Side-chain swaps in a minibinder against Kurthia sibirica single-stranded DNA-binding protein

A face made of beta strands and loops, where aliphatic and aromatic side chains lie among charged and polar ones, asks a binder to cover greasy patches without leaving polar groups stranded. That was the problem posed by this site on the single-stranded DNA-binding protein of Kurthia sibirica. All structures and binding outcomes described here were computed, and none was measured in an assay.

The target sequence, possibly one domain of the protein, was: MTNFNNNAQFIGRLARQPLVKAHKPNAQGVVTSATVLLTVAVKDTHQSTQADGTKGYGSQFVSVNAFVKDNNLLNRYKTFGTGDLVRVEAHIESNTHNGTHYQNIVVDAVVPLETKDIRDTRKANRSTQEKTTVANTGGLQF

The starting binder, 94 residues long, was: NFLYFLLSADDDSDDGRFLRRMAQQMAEFGGGNPEAMREFERVVREFRAEEARQEDEDAEERAEQLMMRLMQIFQQFMAGAPANAAARRRRRRQ

Here is the predicted structure of the unmutated complex.
């Protein structure tokens, strides 16, 4: 249930592929929950002078985390990639851990604003460019 | 080189892979907070030290707490602006 006293929304593009941290498995060896880390680039609404002297829009990078207990939701996060346009609904949580006070932006929903075909094409183009570059290096296999 | 060290580590555990993915994204971000990067590196070393302790029942708890701190450092690093605060203020004043 949405807490209307603590609710935020923003729209932007994923700056990186979401990272998934699996929690410890239960006694049966099954992982039942995970934390997903996302970084969203949200464009500024005003222009500024960039380092090269031209006018442009900067971005604010917003770090959010999601608690996931559902495989369908986890799989949805795994389909996201760099550059995907999303709307994030979130709330702010304040926490103290080992005497350190901090705030987290906690995800309530992430809604893709582009079709899966567009997102898949973007991901495929990135992989093709990376393979072509690596294939020509010839010597390193890290 | 911190990125090279983490990417070269031969650790196939879930935590090892997750640490490498965080470090890789921090390196790709570039222009970040160097103090936060140094703190991340320091905490990774502490995390590894706790993982190496055997028969210390508190070591697993401390390692979990260090992983949580690493995720917080990562999120703070990734939320940082690519430009310094003076550049952001100049943008707003224009």
């Amino acid at each position: 249930m949405t807490n209307f006293n603590n609710n935020a929304q923003f729209i932007g593009r994923l700056a990186r592929q979401p990272l998934v941290k699996a929690h410890k498995p239960n006694a049966q060896g099954v992982v039942t929950s995970a934390t997903v880390l996302l970084t969203v680039a949200v464009k500024d609404t005003h222009q500024s002078t960039q380092a090269d002297g031209t006018k442009g829009y900067g971005s604010q990078f917003v770090s959010v985390n999601a608690f996931v207990k559902d495989n369908n939701l986890l799989n949805r996060y795994k389909t996201f990639g760099t550059g995907d346009l999303v709307r994030v609904e979130a709330h702010i949580e304040s926490n103290t851990h080992n005497g350190t006070h901090y705030q987290n932006i906690v995800v309530d929903a992430v809604v893709p604003l582009e079709t899966k075909d567009i997102r898949d094409t973007r991901k495929a183009n990135r992989s093709t460019q990376e393979k072509t570059t690596v294939a020509n290096t010839g010597g390193l296999q890290f | 080189n911190f990125l090279y060290f983490l990417l070269s580590a031969d650790d196939d555990s879930d935590d090892g892979r997750f640490l490498r993915r965080m470090a890789q994204q921090m390196a790709e971000f570039g222009g970040g907070n160097p103090e936060a990067m140094r703190e991340f590196e320091r905490v990774v070393r502490e995390f590894r030290a706790e993982e190496a302790r055997q028969e210390d029942e508190d070591a697993e708890e401390r390692a979990e707490q260090l992983m949580m701190r690493l995720m917080q450092i990562f999120q703070q690093f990734m939320a940082g602006a690519p430009a310094n605060a003076a550049a952001r203020r100049r943008r707003r004043r224009q």

This helical binder met the target mainly through helices 2 and 4. A script chose the swaps, and each variant was built on and compared with the best design so far, called the reference.

The first variant combined E28D and R88G. The binder's Glu28, in helix 2, grazed the target's Arg16, while Arg88 in helix 5 had no lasting contact. Predicted binding was essentially unchanged, and neither swap was kept. Asp28 still grazed Arg16 and Gly88 stayed clear, so shortening these peripheral side chains apparently cost little.

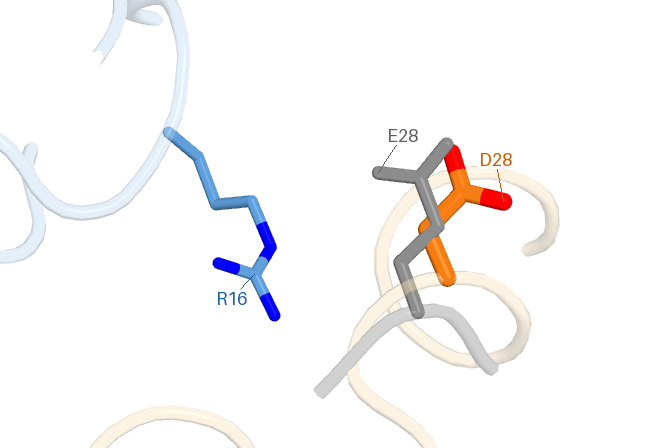
E28D beside the target's Arg16, with the old side chain gray, the new one orange and target residues blue, as in all the close-ups. These views use one predicted model apiece and draw its polar contacts as dashes; only those that persist from model to model count as bonds in the text.

F18Y and Q25E were made together in helix 2. Phe18 had lain against the target's Leu19, Val20 and Lys21, while Gln25 rested on Arg16 and Leu19 and hydrogen-bonded to the backbone of Gln17. Computed binding went down, and the pair was dropped. The binder took a different pose, with Tyr18 touching only Lys21 and Glu25 holding nothing steadily. A hydroxyl may suit the greasy patch poorly, and glutamate lacks glutamine's hydrogen-bond donor, but the two effects could not be separated.

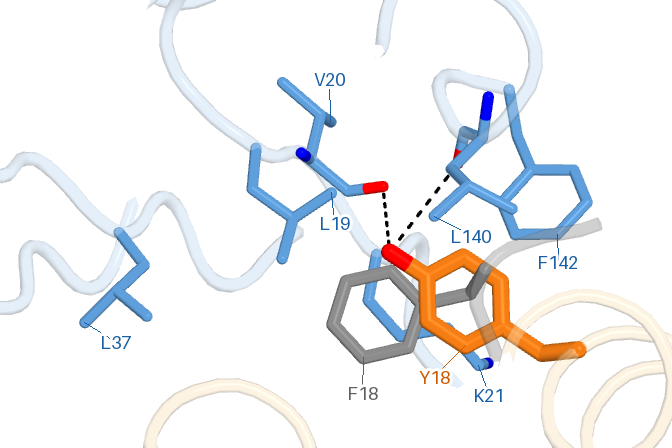
F18Y with the target's Leu19, Val20, Lys21, Leu37, Leu140 and Phe142.

F29Y added a hydroxyl to a helix 2 ring that sat against the target's Arg16 and Phe61. The variant was expected to be a much weaker binder and was set aside. It could not be placed reliably on the target, so its contacts were unknown. The hydroxyl may have lacked room or a polar partner.

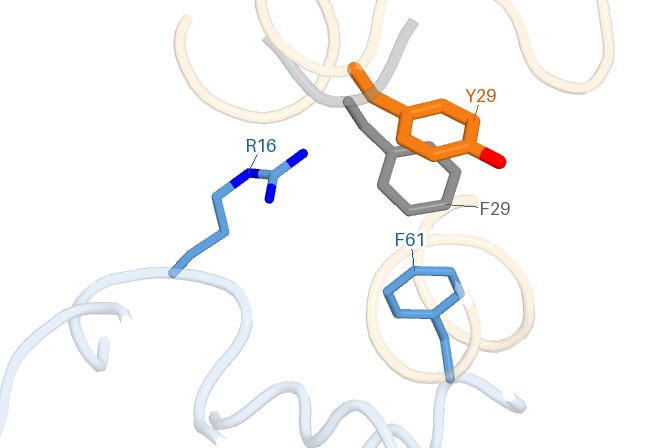
F29Y, laid onto the earlier design's pose, with the target's Arg16 and Phe61.

D15N was paired with Q72R. Asp15 in helix 2 had formed a salt bridge with the target's Lys21, and Gln72 in helix 4 had leaned on Tyr102 and hydrogen-bonded to Asn104. Predicted binding was greatly reduced, so both were discarded. In a new pose, Asn15 only brushed Arg16 and Arg72 found no regular partner. Neutral asparagine cannot form the salt bridge, and arginine adds bulk and charge, so either could have been responsible.

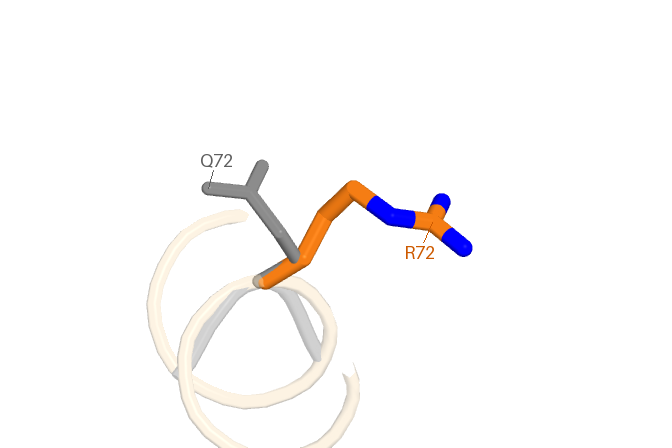
Q72R, with the old binder laid onto the new pose and no target residue near enough to draw.

F18I replaced the ring lying on the target's Leu19, Val20 and Lys21 with a branched aliphatic group. Computed binding fell steeply, and Phe18 stayed. No dependable pose emerged. Since isoleucine is also hydrophobic, the position probably needed the reach or flat shape of the ring.

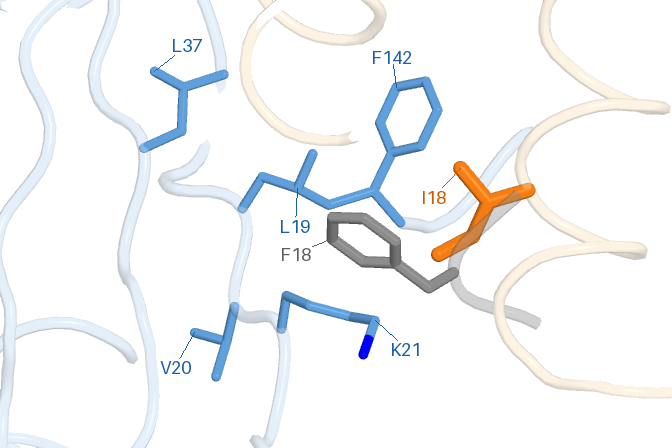
F18I among the target's Leu19, Val20, Lys21, Leu37 and Phe142.

F29E put a carboxylate where the binder's ring had met the target's Arg16 and Phe61. A weaker binder was expected, and the swap was not kept. Glu29 formed no steady contact, even with the positive Arg16. The pose shifted, taking the binder's Arg21 and Met22 off Leu19 and its Gln25 off Arg16. Together with F29Y, this suggested a preference for a wholly nonpolar ring, though the contacts did not explain why tyrosine fared worse than glutamate.

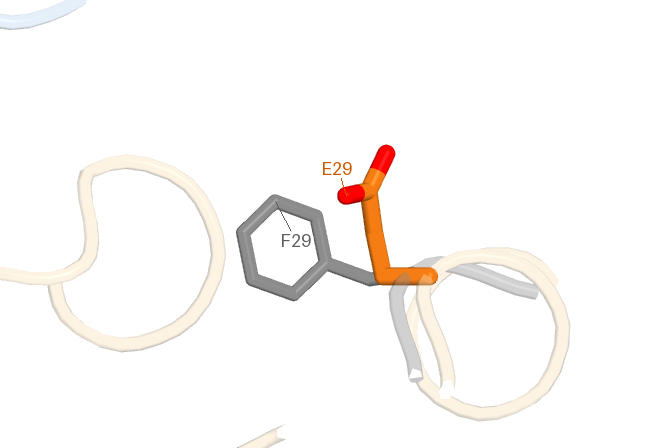
F29E, with the old binder laid onto the new pose and no target residue within drawing range.

The next variant carried Y4W and R91L. Tyr4 in helix 1 had no regular contact, whereas Arg91, in the binder's tail, formed a salt bridge with the target's Asp44 and touched Ser48. Predicted binding was sharply reduced, and the reference stood. The binder shifted, with Leu91 settling on Ala15 and Trp4 still off the interface. Losing the ion pair was a plausible cause, but tryptophan might also have disturbed the binder's own fold.

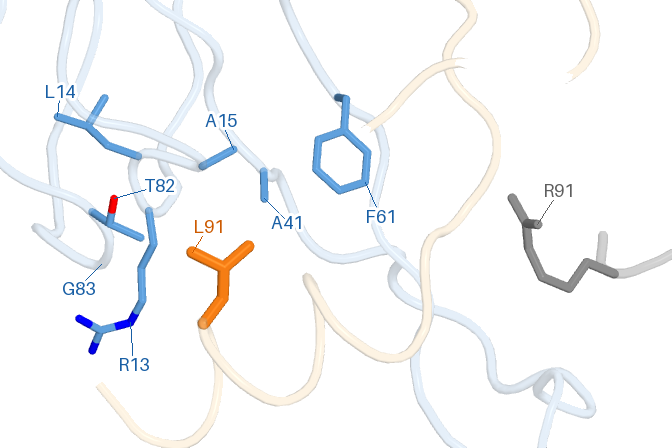
R91L, with the old binder laid onto the new pose, near the target's Arg13, Leu14, Ala15, Ala41, Phe61, Thr82 and Gly83.

F18Q exchanged the ring over the target's Leu19, Val20 and Lys21 for a flexible amide. This variant was expected to bind far more weakly and was dropped. Its position on the target was uncertain. Like isoleucine, glutamine offers no broad aromatic face, which may be what this stretch of strand required.

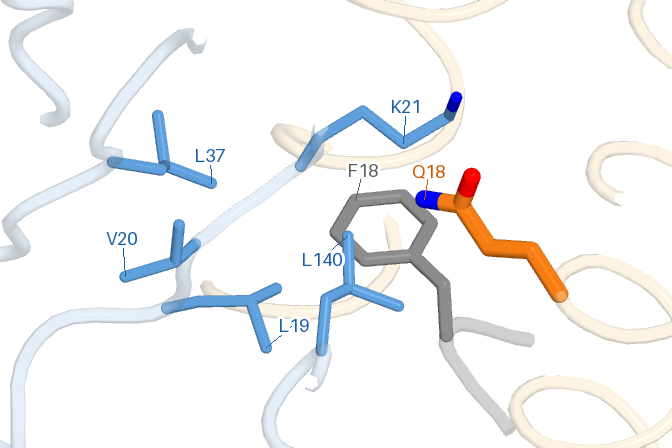
F18Q with the target's Leu19, Val20, Lys21, Leu37 and Leu140.

M71E and M78Q changed two methionines in helix 4. Met71 had rested on the target's Lys21 and Leu37, and Met78 lightly touched Arg16, Thr39, Phe61 and Ser63. Computed binding went down by a wide margin, so both methionines remained. No trustworthy pose was found. Polar groups are costly to bury, and a charge against Leu37 seemed the likelier problem, although neither swap was tried alone.

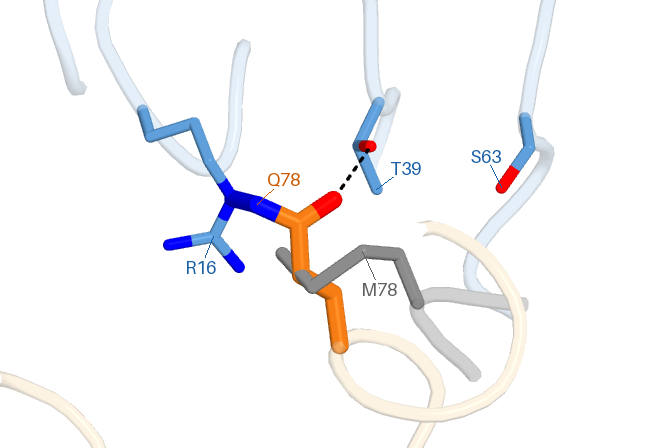
M78Q near the target's Arg16, Thr39 and Ser63.

Q25E was then combined with Q72N. Gln25 had touched the target's Arg16 and Leu19 and bonded to the Gln17 backbone, while Gln72 touched Tyr102 and bonded to Asn104. Predicted binding was much reduced, and the pair was rejected. In a shifted pose, Glu25 retained only Arg16 and Asn72 only Tyr102, while the binder's Glu60 reached the target's Lys24. The loss of both hydrogen bonds may have contributed, but the blame could not be divided.

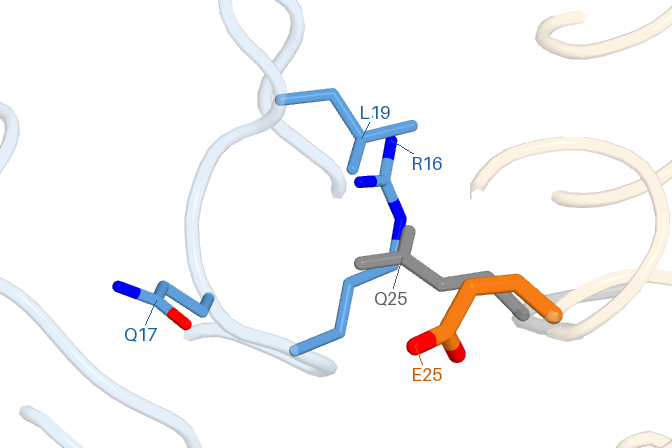
Q25E beside the target's Arg16, Gln17 and Leu19.

D14E lengthened an acidic helix 2 side chain that had no steady hold on the target. The variant was expected to be a stronger binder and became the reference. Glu14 just reached the target's Ala22. The extra methylene may have extended the interface, though so light a touch hardly explained the gain by itself.

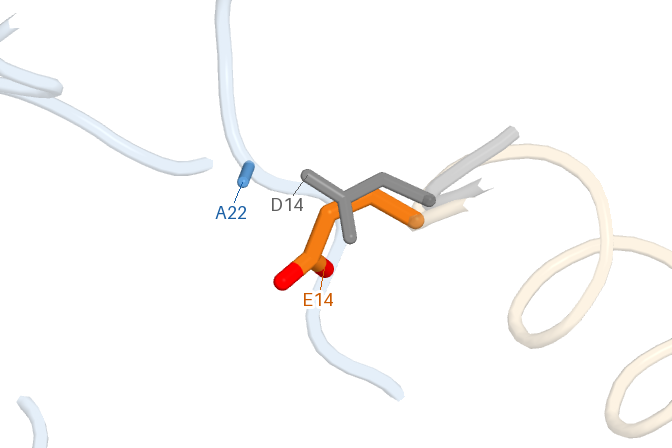
D14E next to the target's Ala22.

A83P altered the loop after helix 4, where Ala83 made no lasting target contact. Computed binding stayed about level, and the swap was not adopted. Pro83 also kept clear of the target, so the loop seemed to tolerate a stiffer backbone here without benefiting.

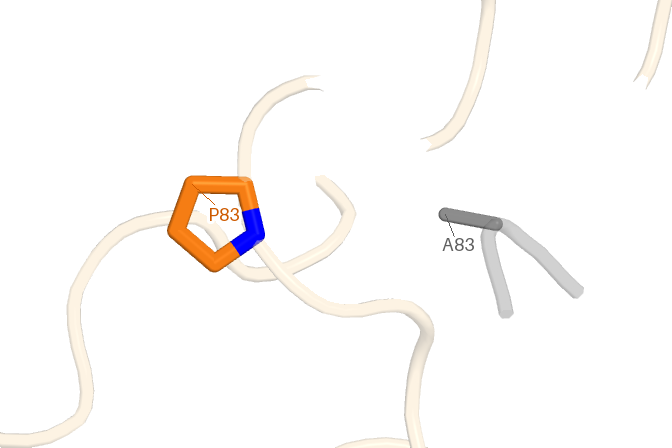
A83P, with the old binder laid onto the new pose and no target residue close enough to show.

A81L enlarged another residue in that loop, likewise without a steady target contact. Predicted binding was heavily reduced, and Ala81 was retained. Leu81 only skimmed the target's Arg16, and as the pose moved, the binder's Gln65 lost its contact with His97. The bulkier side chain may have changed how the loop and helix 4 were seated.

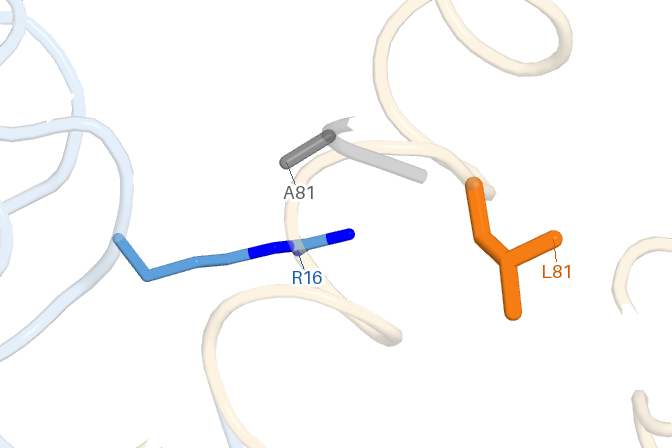
A81L near the target's Arg16, with the old binder laid onto the new pose.

A79G was tried along with A83P. Ala79 in helix 4 had grazed the target's Phe61 and Ser63, and Ala83 lay off the interface. Predicted binding was about the same, so neither was carried forward. Gly79 made a backbone hydrogen bond to Ser63, the binder's Phe29 gained steady contact with Phe61, and Pro83 stayed clear. Glycine's tendency to loosen a helix may have offset the added contacts.

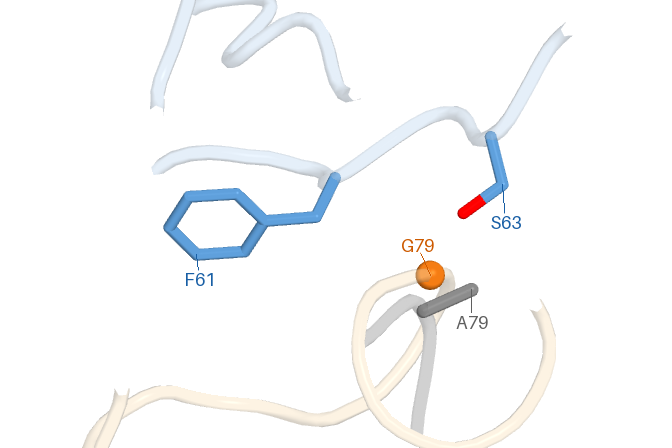
A79G beside the target's Phe61 and Ser63.

Q72A and A86G each trimmed a side chain. In the reference, Gln72 leaned on the target's Tyr102, and Ala86 in helix 5 had no regular partner. Computed binding went up, and this variant, still carrying D14E, became the reference. Ala72 kept the Tyr102 contact, and Gly86 brushed Arg16 and Phe61. The pose shifted so that the binder's Met22 moved from Leu19 to Leu37 and its Phe29 gained Ala15 and Arg16. Gln25 gave up its bond to the Gln17 backbone, and Glu64 lost a salt bridge with the target's Lys24. Smaller residues may have allowed a better seating, but neither swap could be credited alone.

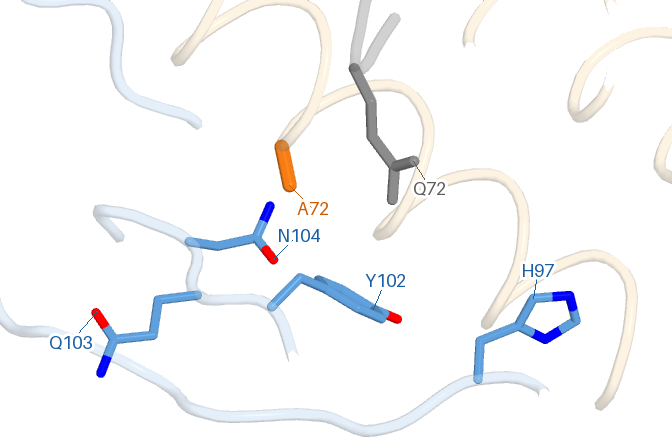
Q72A with the target's His97, Tyr102, Gln103 and Asn104.

R21Q was paired with N84D. The binder's Arg21 in helix 2 rested on the target's Leu19, while Asn84 in the loop had no steady contact. Computed binding hardly moved, and the reference was kept. Gln21 still touched Leu19, suggesting that the side chain's carbons mattered more than its charge. Asp84 hydrogen-bonded to the backbone of the target's Ser59, and the binder's Ala83 met Ser59 and Phe61, without evident net benefit.

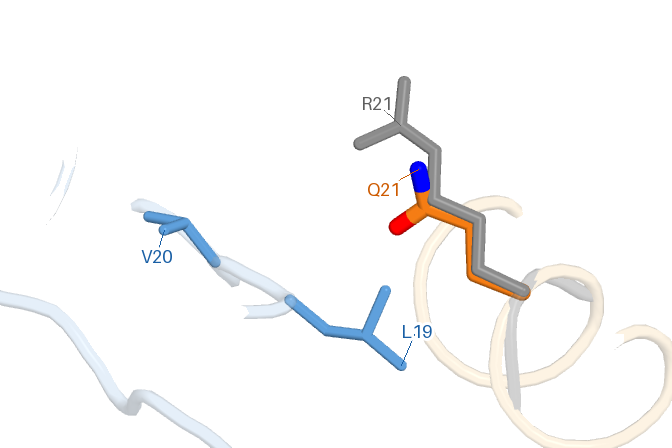
R21Q beside the target's Leu19 and Val20.

Q65M replaced a helix 4 glutamine that made a backbone hydrogen bond to the target's Tyr102. A far weaker binder was expected, and Gln65 stayed. Met65 lay against His97 and Asn98 in a shifted pose. The binder's Glu14 lost its bond to the Ala22 backbone, and Phe18 left Leu19 and Leu37. Gln25 regained the Gln17 backbone, Met71 met the target's Lys21, and Phe74 met Leu19. These gains apparently did not make up for the displaced contacts of Glu14 and Phe18.

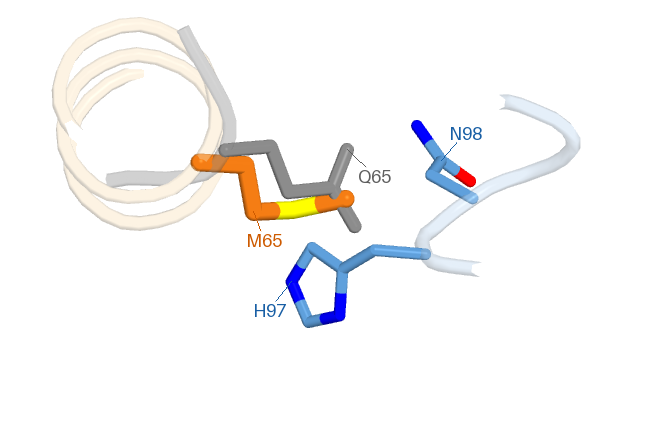
Q65M near the target's His97 and Asn98, with the old binder laid onto the new pose.

The best design overall carried D14E, Q72A and A86G. It was expected to be a much stronger binder than the starting design, and its interface was modelled with confidence.

Its sequence was: NFLYFLLSADDDSEDGRFLRRMAQQMAEFGGGNPEAMREFERVVREFRAEEARQEDEDAEERAEQLMMRLMAIFQQFMAGAPANAGARRRRRRQ

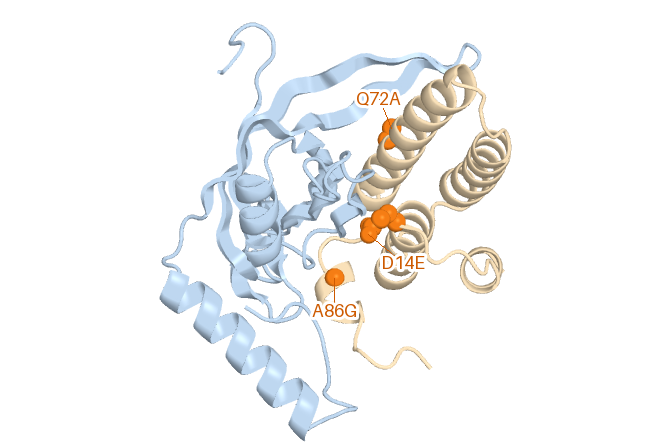
The whole final complex, with the target pale blue, the binder pale orange and side chains that differ from the start as orange spheres.

For this target, the predictions favored two phenylalanines on helix 2: Phe18 over the target's Leu19, Val20, Lys21 and Leu37, and Phe29 against Ala15, Arg16 and Phe61. Acidic side chains flanked them, with Glu14 bonding to the Ala22 backbone and Asp15 and Glu28 pairing with Lys21 and Arg16. On helix 4, the nonpolar Met68, Met71, Phe74 and Met78 covered the strands around the target's Leu37, Ser63 and Phe67, and Gln75 hydrogen-bonded to Asn65 and the Ile105 backbone. Of these helix 4 residues, only Met71 and Met78 were varied, and only together. Glutamine was preferred to methionine at binder position 65, and alanine to leucine at 81, while small residues at 72 and 86 were favored as a pair.

The predictions argued against replacing either helix 2 ring, even with a close relative. With less certainty, because the swaps came in pairs, they also disfavored glutamate at 25, polar residues at 71 and 78, arginine or asparagine at 72, and removing the charge at 15 or 91.